Researcher: Which surface does this 66-residue minibinder cover on its target, a DUF306 domain-containing protein from Flavobacteriales?

Target sequence: MQKIRLTLVLMIGFFMNSCQTAAPVTDFSKIKQILETNKWVLQDNTGNVKGLDQQDVVLNFRYEDGLTVNGFAGCNSYQGKATLNSTTIRFSEIGSTKVYCPQMNQEKAYLDMLREVNRYEINGKNLSLFKDNLVLIRFKAL

Starting binder: PPPEFDEEGESIEDKIETILDKLMFMLSNLENDIRNEGMTAEEVRRQLEQIVRMFREMLRRIEEEQ

Computed backbone of the complex, before any changes:
């Protein structure tokens, strides 16, 4: 009873303590799934960034004949295209509706920063978008 | 008379306010990293220098568009 139970615990602990060697960071299927299955809410140091009528600023990814994006930028809905590699992301063809609202400068800042992004990191529910080594904008998965 | 919007698209004040909002996003990110990741003074200084460089470039682009 005593030695068999101890052996089982040690074998289970040994397998659980077999450290995950670092998984390949280039698994696009997993990265694409994480991006697509989450609604990404823009963050600042106070929490969720809000646009008109206290609506969250959001980024959504869709795979439809390539990677596309859409969301709410604060005053307007927007859409665009994205190019994704193992470590890089670039946004292009960003267009939006043309409603003016009090958050329009924040919206322009957000969309302009999206256009500057060239790199990404995903850590759990956090998506960080960079220009080189500078974080420009961050999102949390809803 | 009020500023003309026909060919310019945005007033200079709007462009500057947009740049300030971009700066606030970048500074907000840095504040969170200082609080949550324990950055060294050297790392903080490097990040601030990058933010200042981006800010200067954004201002330079406004001057070229005028």

Modeller: It covers a target helix running from Asn105 to Glu116, the neighbouring strand around Leu134 and Leu136, and a patch around Leu42 and Asn45. The binder's first helix makes most of the contacts, while its second reaches Leu134. All structures and changes in binding here are predictions, not measurements.

Researcher: What does Lys22→Glu/Phe25→Gln do to the binder?

Modeller: It is predicted to impair binding severely. Lys22 lies against target Ala109 and Met113 and forms a salt bridge with Asp112, while Phe25 touches target Leu42, Gln106, Ala109 and Met113. The variant has no reliable placement. Charge repulsion and lost hydrophobic contact are both plausible causes, and they cannot be separated here.

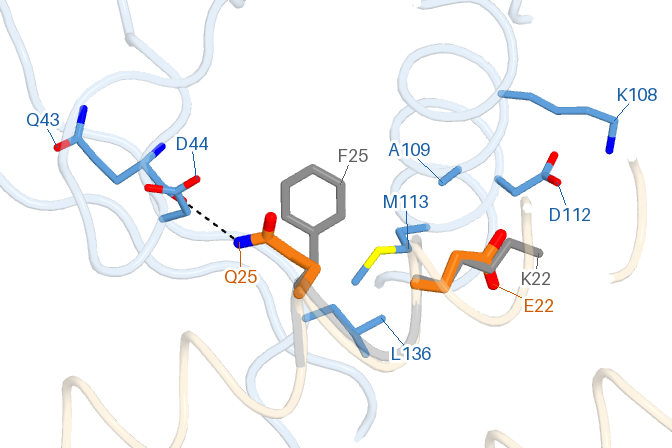
Lys22→Glu/Phe25→Gln near target Ala109, Asp112 and Met113, with old side chains gray, new ones orange and target residues blue. Dashes in these pictures mark polar contacts in a single prediction; the text counts only contacts that most of the models share.

Researcher: And Phe25→Ile/Ile51→Thr?

Modeller: Predicted binding is greatly reduced, again without a dependable pose. The mutations shrink Phe25 and put a polar group at position 51 in the second helix, where isoleucine rests on target Leu134. Either could weaken the hydrophobic contact.

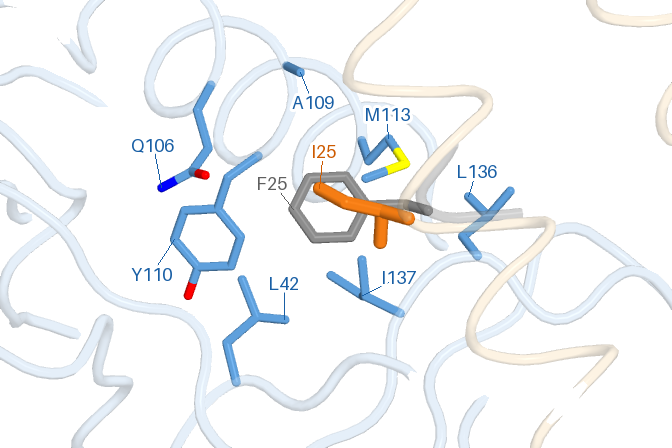
Phe25→Ile beside target Leu42, Met113 and Leu136.

Researcher: What about Lys22→Phe alone?

Modeller: That variant is far inferior to the start by the score. The ring reaches target Asp112, Met113 and Leu136, but the salt bridge and the Ala109 contact disappear. Lysine probably suits this spot because its carbon chain covers nonpolar surface while its tip pairs with the acid.

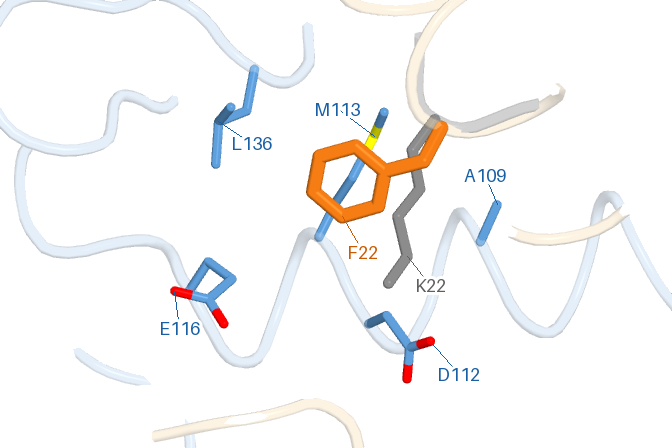
Lys22→Phe with target Asp112, Met113 and Leu136.

Researcher: How does Thr18→Asp fare?

Modeller: The predicted effect is strongly negative. Thr18, in the first helix, sits against target Lys108 and Ala109. Aspartate gains a salt bridge to Lys108 but leaves Ala109, the binder shifts, and its Asp21 loses hold of target Gln106. A charge seems poorly suited to this position, even with a partner nearby.

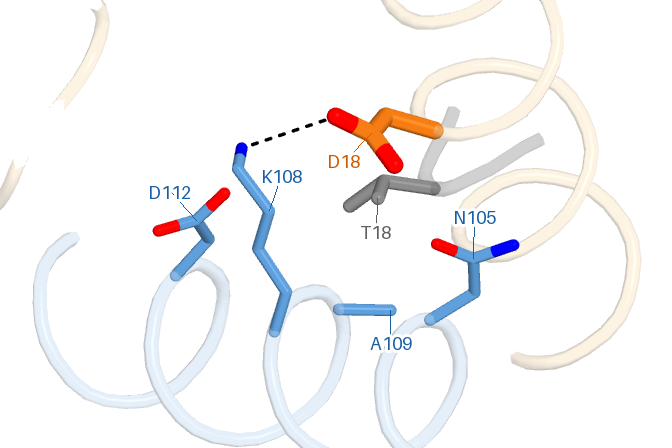
Thr18→Asp beside target Lys108 and Ala109.

Researcher: What happens with Phe25→Arg?

Modeller: Predicted binding drops sharply. Of the ring's partners, arginine keeps only target Met113, and binder Glu31 also lets go of target Asn45. In this design, the interface appears to depend on the ring's broad contact.

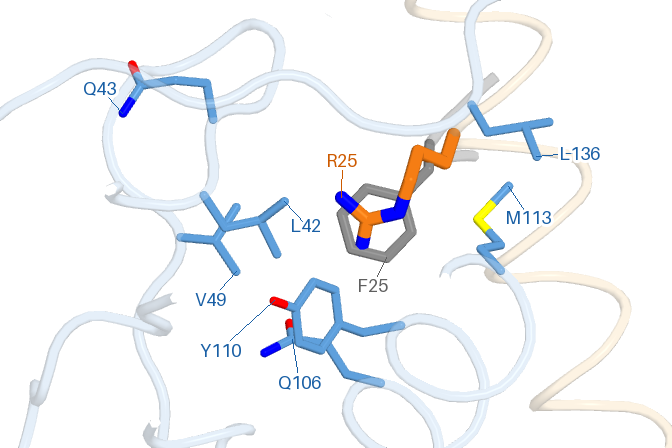
Phe25→Arg among target Leu42, Gln106 and Met113.

Researcher: And Gln50→Leu, in the second helix?

Modeller: It is predicted to improve binding, and becomes the best design so far. Glutamine touches target Leu134, whereas leucine touches both Leu134 and Asn133. A nonpolar side chain probably covers this edge of the strand better, outweighing the lost contact between binder Asn32 and target Asn45.

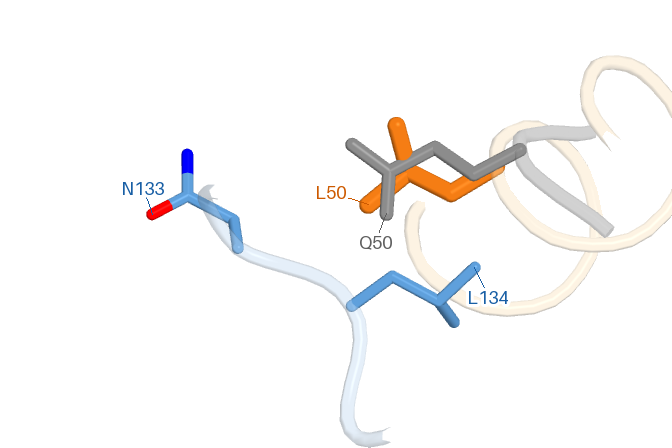
Gln50→Leu next to target Asn133 and Leu134.

Researcher: On that design, what does Pro1→Asp/Leu50→Met do?

Modeller: Predicted binding is essentially unchanged, so Leu50 stays. Neither residue at position 1 engages the target steadily. Methionine keeps leucine's contacts with target Asn133 and Leu134, suggesting that either hydrophobic side chain serves.

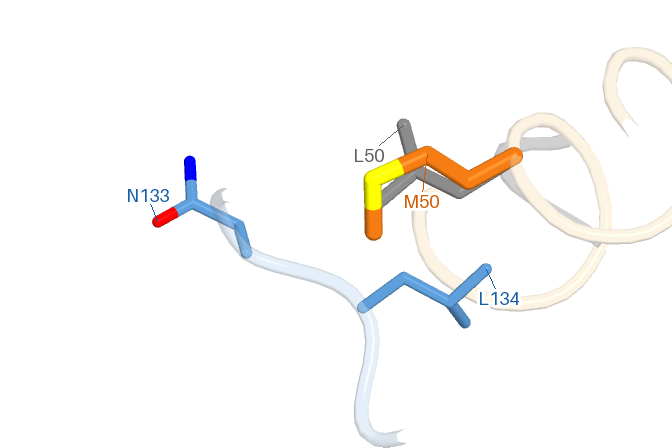
Leu50→Met next to target Asn133 and Leu134.

Researcher: What about Lys22→Leu/Gln47→Met?

Modeller: By the score it is far inferior to the best design so far, and its position on the target is uncertain. Leucine cannot form the salt bridge with target Asp112, and methionine cannot replace Gln47's hydrogen bond to the target backbone at Asn133. The result fits a need for Lys22, though Gln47 may matter too.

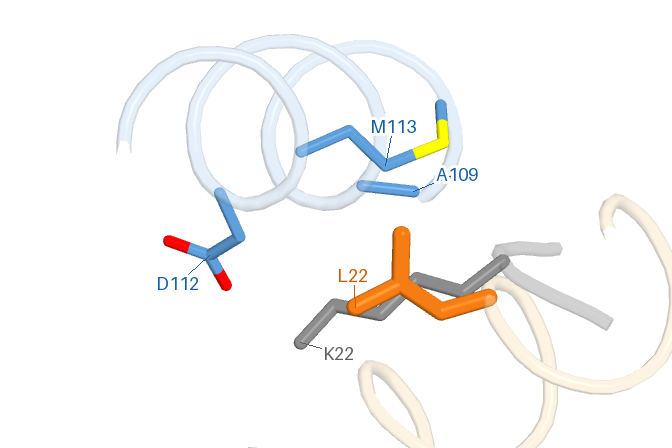
Lys22→Leu near target Ala109, Asp112 and Met113.

Researcher: How about Glu10→Met/Asn32→His?

Modeller: The predicted effect is positive, and both mutations are carried forward. Met10, in the binder's opening loop, leans on target Lys108 as glutamate does. Asn32 only grazes the target, whereas histidine lies against target Arg138 and hydrogen-bonds to it. The binder shifts, adding hydrogen bonds from its Asp14 to Asn105 and its Asn29 to Arg138, while its Asp33 loses a salt bridge to Arg138. Neither mutation can be credited alone.

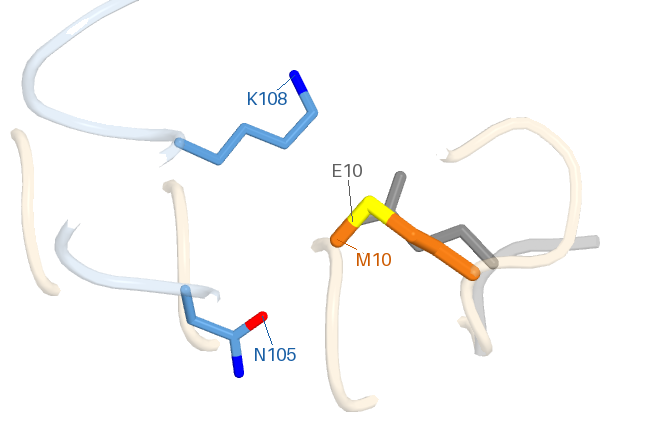
Glu10→Met near target Asn105 and Lys108, with the old binder laid onto the new pose.

Researcher: And Asp21→Ile/Val52→Glu?

Modeller: Predicted binding is improved, making this the best design so far. Asp21 touches target Gln106 and hydrogen-bonds to its backbone. Isoleucine gives up that bond but fits against Asn105, Gln106 and Ala109. The pose moves, and binder Ser28 gains a bond to the target backbone at Asn45. Position 52 makes no lasting contact either way, so nonpolar packing at 21 is the likelier explanation, though it is not isolated.

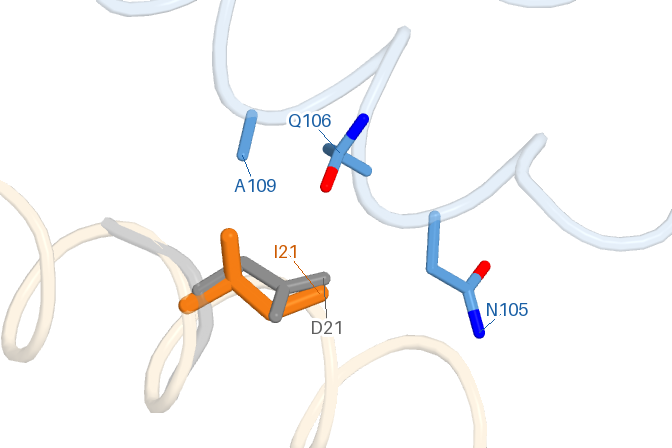
Asp21→Ile against target Asn105, Gln106 and Ala109.

Researcher: What comes of Glu31→Arg/Met54→Phe?

Modeller: The score is about level, and the pair is not kept. Arg31 loses glutamate's hydrogen bond to target Asn45. Phe54 retains methionine's contacts with target Leu134 and Leu136 and adds Glu116 and Lys131. The effects may cancel, or both may be small.

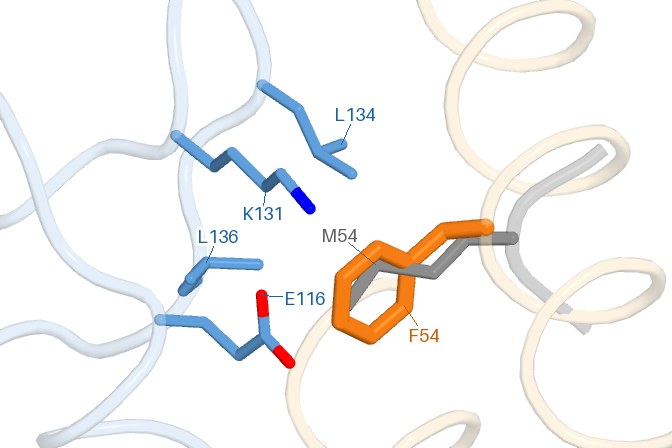
Met54→Phe among target Glu116, Lys131, Leu134 and Leu136.

Researcher: And Pro3→Asp/Thr18→Val?

Modeller: The predicted effect is neutral, so neither is adopted. Position 3 loses its backbone hydrogen bond with target Tyr100. Valine, shaped much like threonine, keeps target Lys108 and Ala109 and adds Asn105. Together with the aspartate result at 18, this suggests that a compact, uncharged side chain matters more there than a hydroxyl.

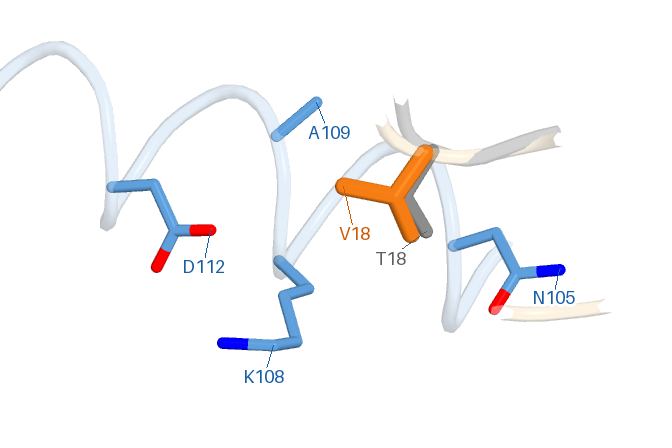
Thr18→Val beside target Asn105, Lys108 and Ala109.

Researcher: What does Glu7→Asp/Glu31→Asn do?

Modeller: Predicted binding stays about the same, and the best design so far stands. Both shorter side chains preserve the existing interaction: Asp7 forms the salt bridge with target Lys108, and Asn31 the hydrogen bond with target Asn45.

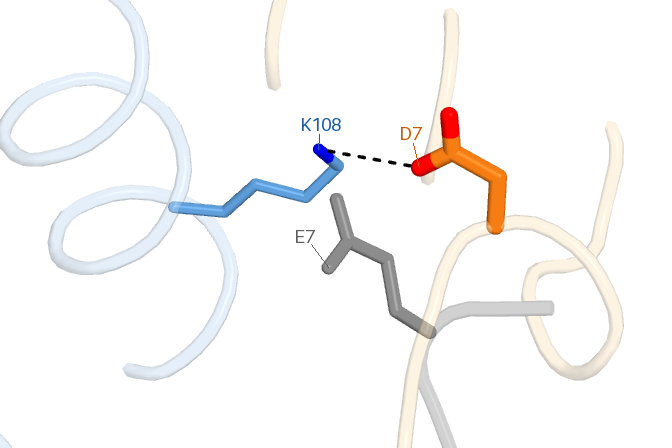
Glu7→Asp near target Lys108, with the old binder laid onto the new pose.

Researcher: How does Phe5→Trp/Phe25→Arg compare?

Modeller: It is roughly equal by the score and is not retained. Trp5 keeps the backbone bond to target Lys98 and the contacts with Tyr100 and Met104, and adds Lys108. Arg25 exchanges target Leu42 and Asp44 for Val49. The same arginine is very costly in the starting design, but by now Phe25 no longer rests on the target helix, so it may matter less. Trp5 could also be compensating.

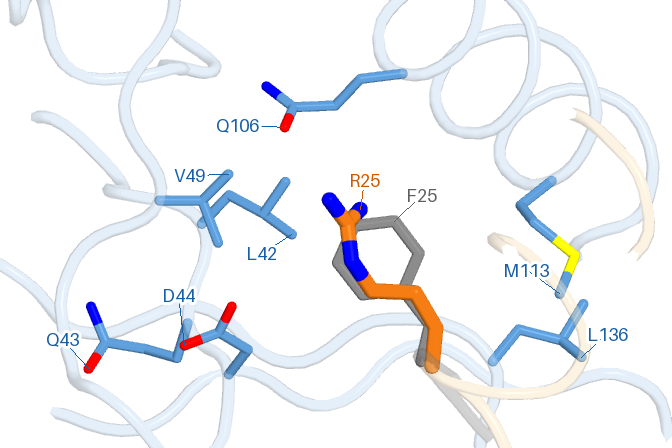
Phe25→Arg near target Leu42, Asp44 and Val49.

Researcher: What about Glu31→Asp/Ile51→Lys?

Modeller: The pair is predicted to impair binding heavily. Asp31 loses the hydrogen bond to target Asn45, while Lys51 still touches target Leu134. Since the Arg31 variant loses that bond without an overall penalty, I suspect the charge placed beside Leu134, though the contacts alone do not settle it.

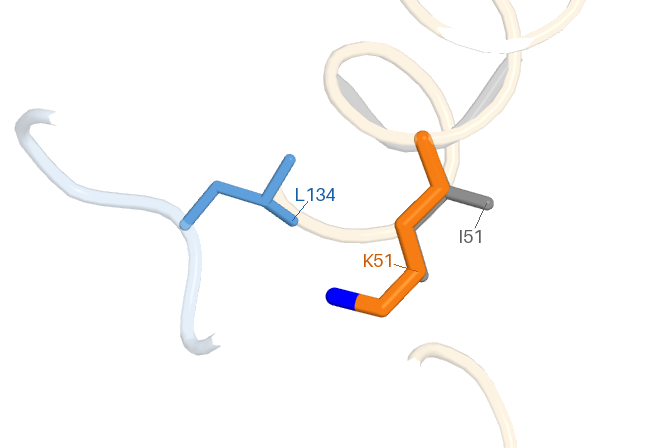
Ile51→Lys beside target Leu134, with the old binder laid onto the new pose.

Researcher: And Phe5→Met/Asp33→Leu?

Modeller: There is little predicted change, so both are left behind. Met5 gives up the steady contacts with target Lys98, Tyr100 and Met104, and position 33 only brushes target Val135 with either side chain. The binder's opening loop may contribute less than its contacts suggest.

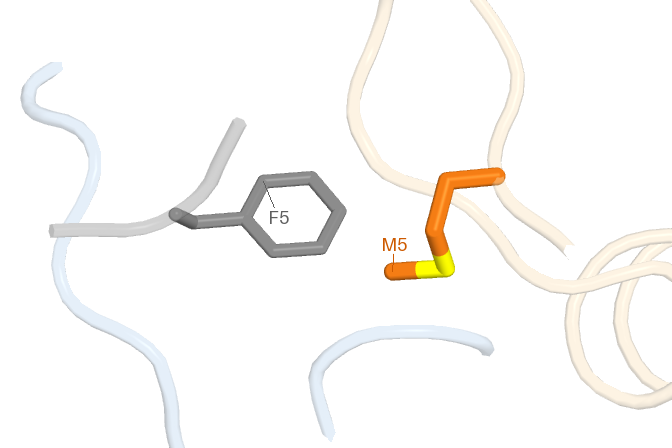
Phe5→Met, with the old binder laid onto the new pose and no target residue close enough to draw.

Researcher: What is the effect of Glu17→Asn?

Modeller: Predicted binding is practically unchanged, and Glu17 stays. Glutamate touches and hydrogen-bonds to target Asn105, which the shorter asparagine hardly reaches. That bond appears dispensable, perhaps because binder Asp14 and Ile21 also engage Asn105.

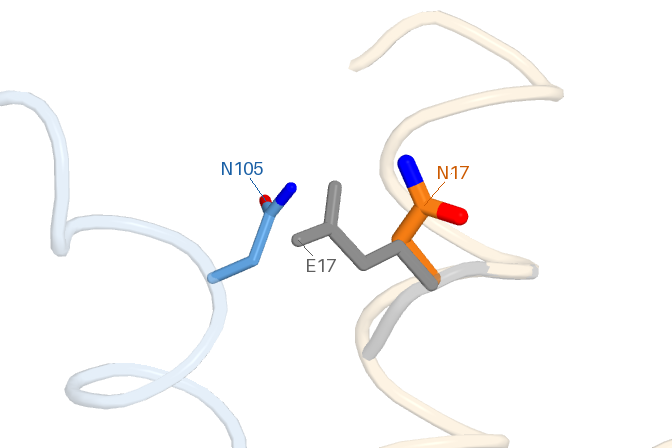
Glu17→Asn near target Asn105.

Researcher: And Ser28→Asp?

Modeller: It is comparable by the score, so serine remains. Aspartate keeps the contact with target Asp44 and the hydrogen bonds to Asn45, and engages Asn45 more extensively. However, binder Phe25 leaves Asp44 and Glu31 loses its bond to Asn45, which may offset any gain.

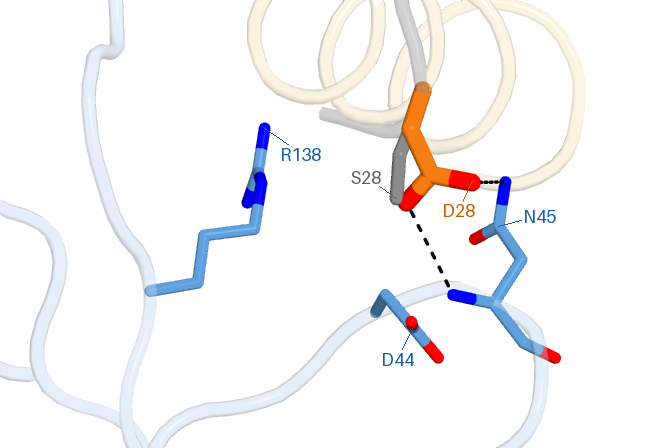
Ser28→Asp with target Asp44, Asn45 and Arg138.

Researcher: What does Pro3→Asp do on its own?

Modeller: The predicted effect is negligible, and it is not kept. The backbone hydrogen bond with target Tyr100 disappears, again suggesting that the binder's tip contributes little.

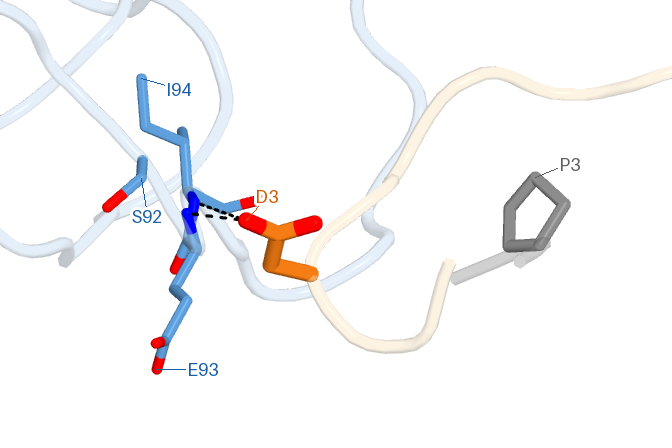
Pro3→Asp near target Ser92, Glu93 and Ile94, with the old binder laid onto the new pose.

Researcher: Which design is best overall?

Modeller: The one carrying Glu10→Met/Asp21→Ile/Asn32→His/Gln50→Leu/Val52→Glu. Its predicted binding is far better than the start's, and its modelled interface is confident.

Final binder: PPPEFDEEGMSIEDKIETILIKLMFMLSNLEHDIRNEGMTAEEVRRQLELIERMFREMLRRIEEEQ

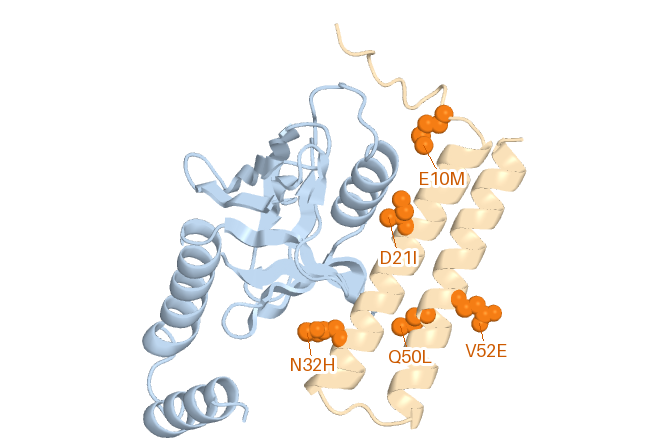
The final complex, with the target pale blue, the binder pale orange and side chains that differ from the start as orange spheres.

Researcher: So what does this target want from a binder?

Modeller: Along the target helix, the predictions favor a compact, uncharged residue at binder position 18, isoleucine at 21 against Ala109, and lysine at 22 to cover Met113 and pair with Asp112. Phenylalanine is the safer choice at 25, near target Leu42, although its importance seems to depend on the rest of the design.

Over target Leu134 and Leu136, they favor hydrophobic side chains: leucine or methionine at 50, isoleucine at 51 and methionine at 54. Polar residues complete the interface, with binder Ser28 meeting target Asn45, and Asn29 and His32 meeting Arg138. The support for Ile21 and His32 comes from paired mutations.

The predictions argue against replacing Lys22, placing aspartate at 18 and, less certainly, putting a polar or charged residue at 51. The opening loop and position 17 look tolerant, and extra contacts alone do not assure better predicted binding.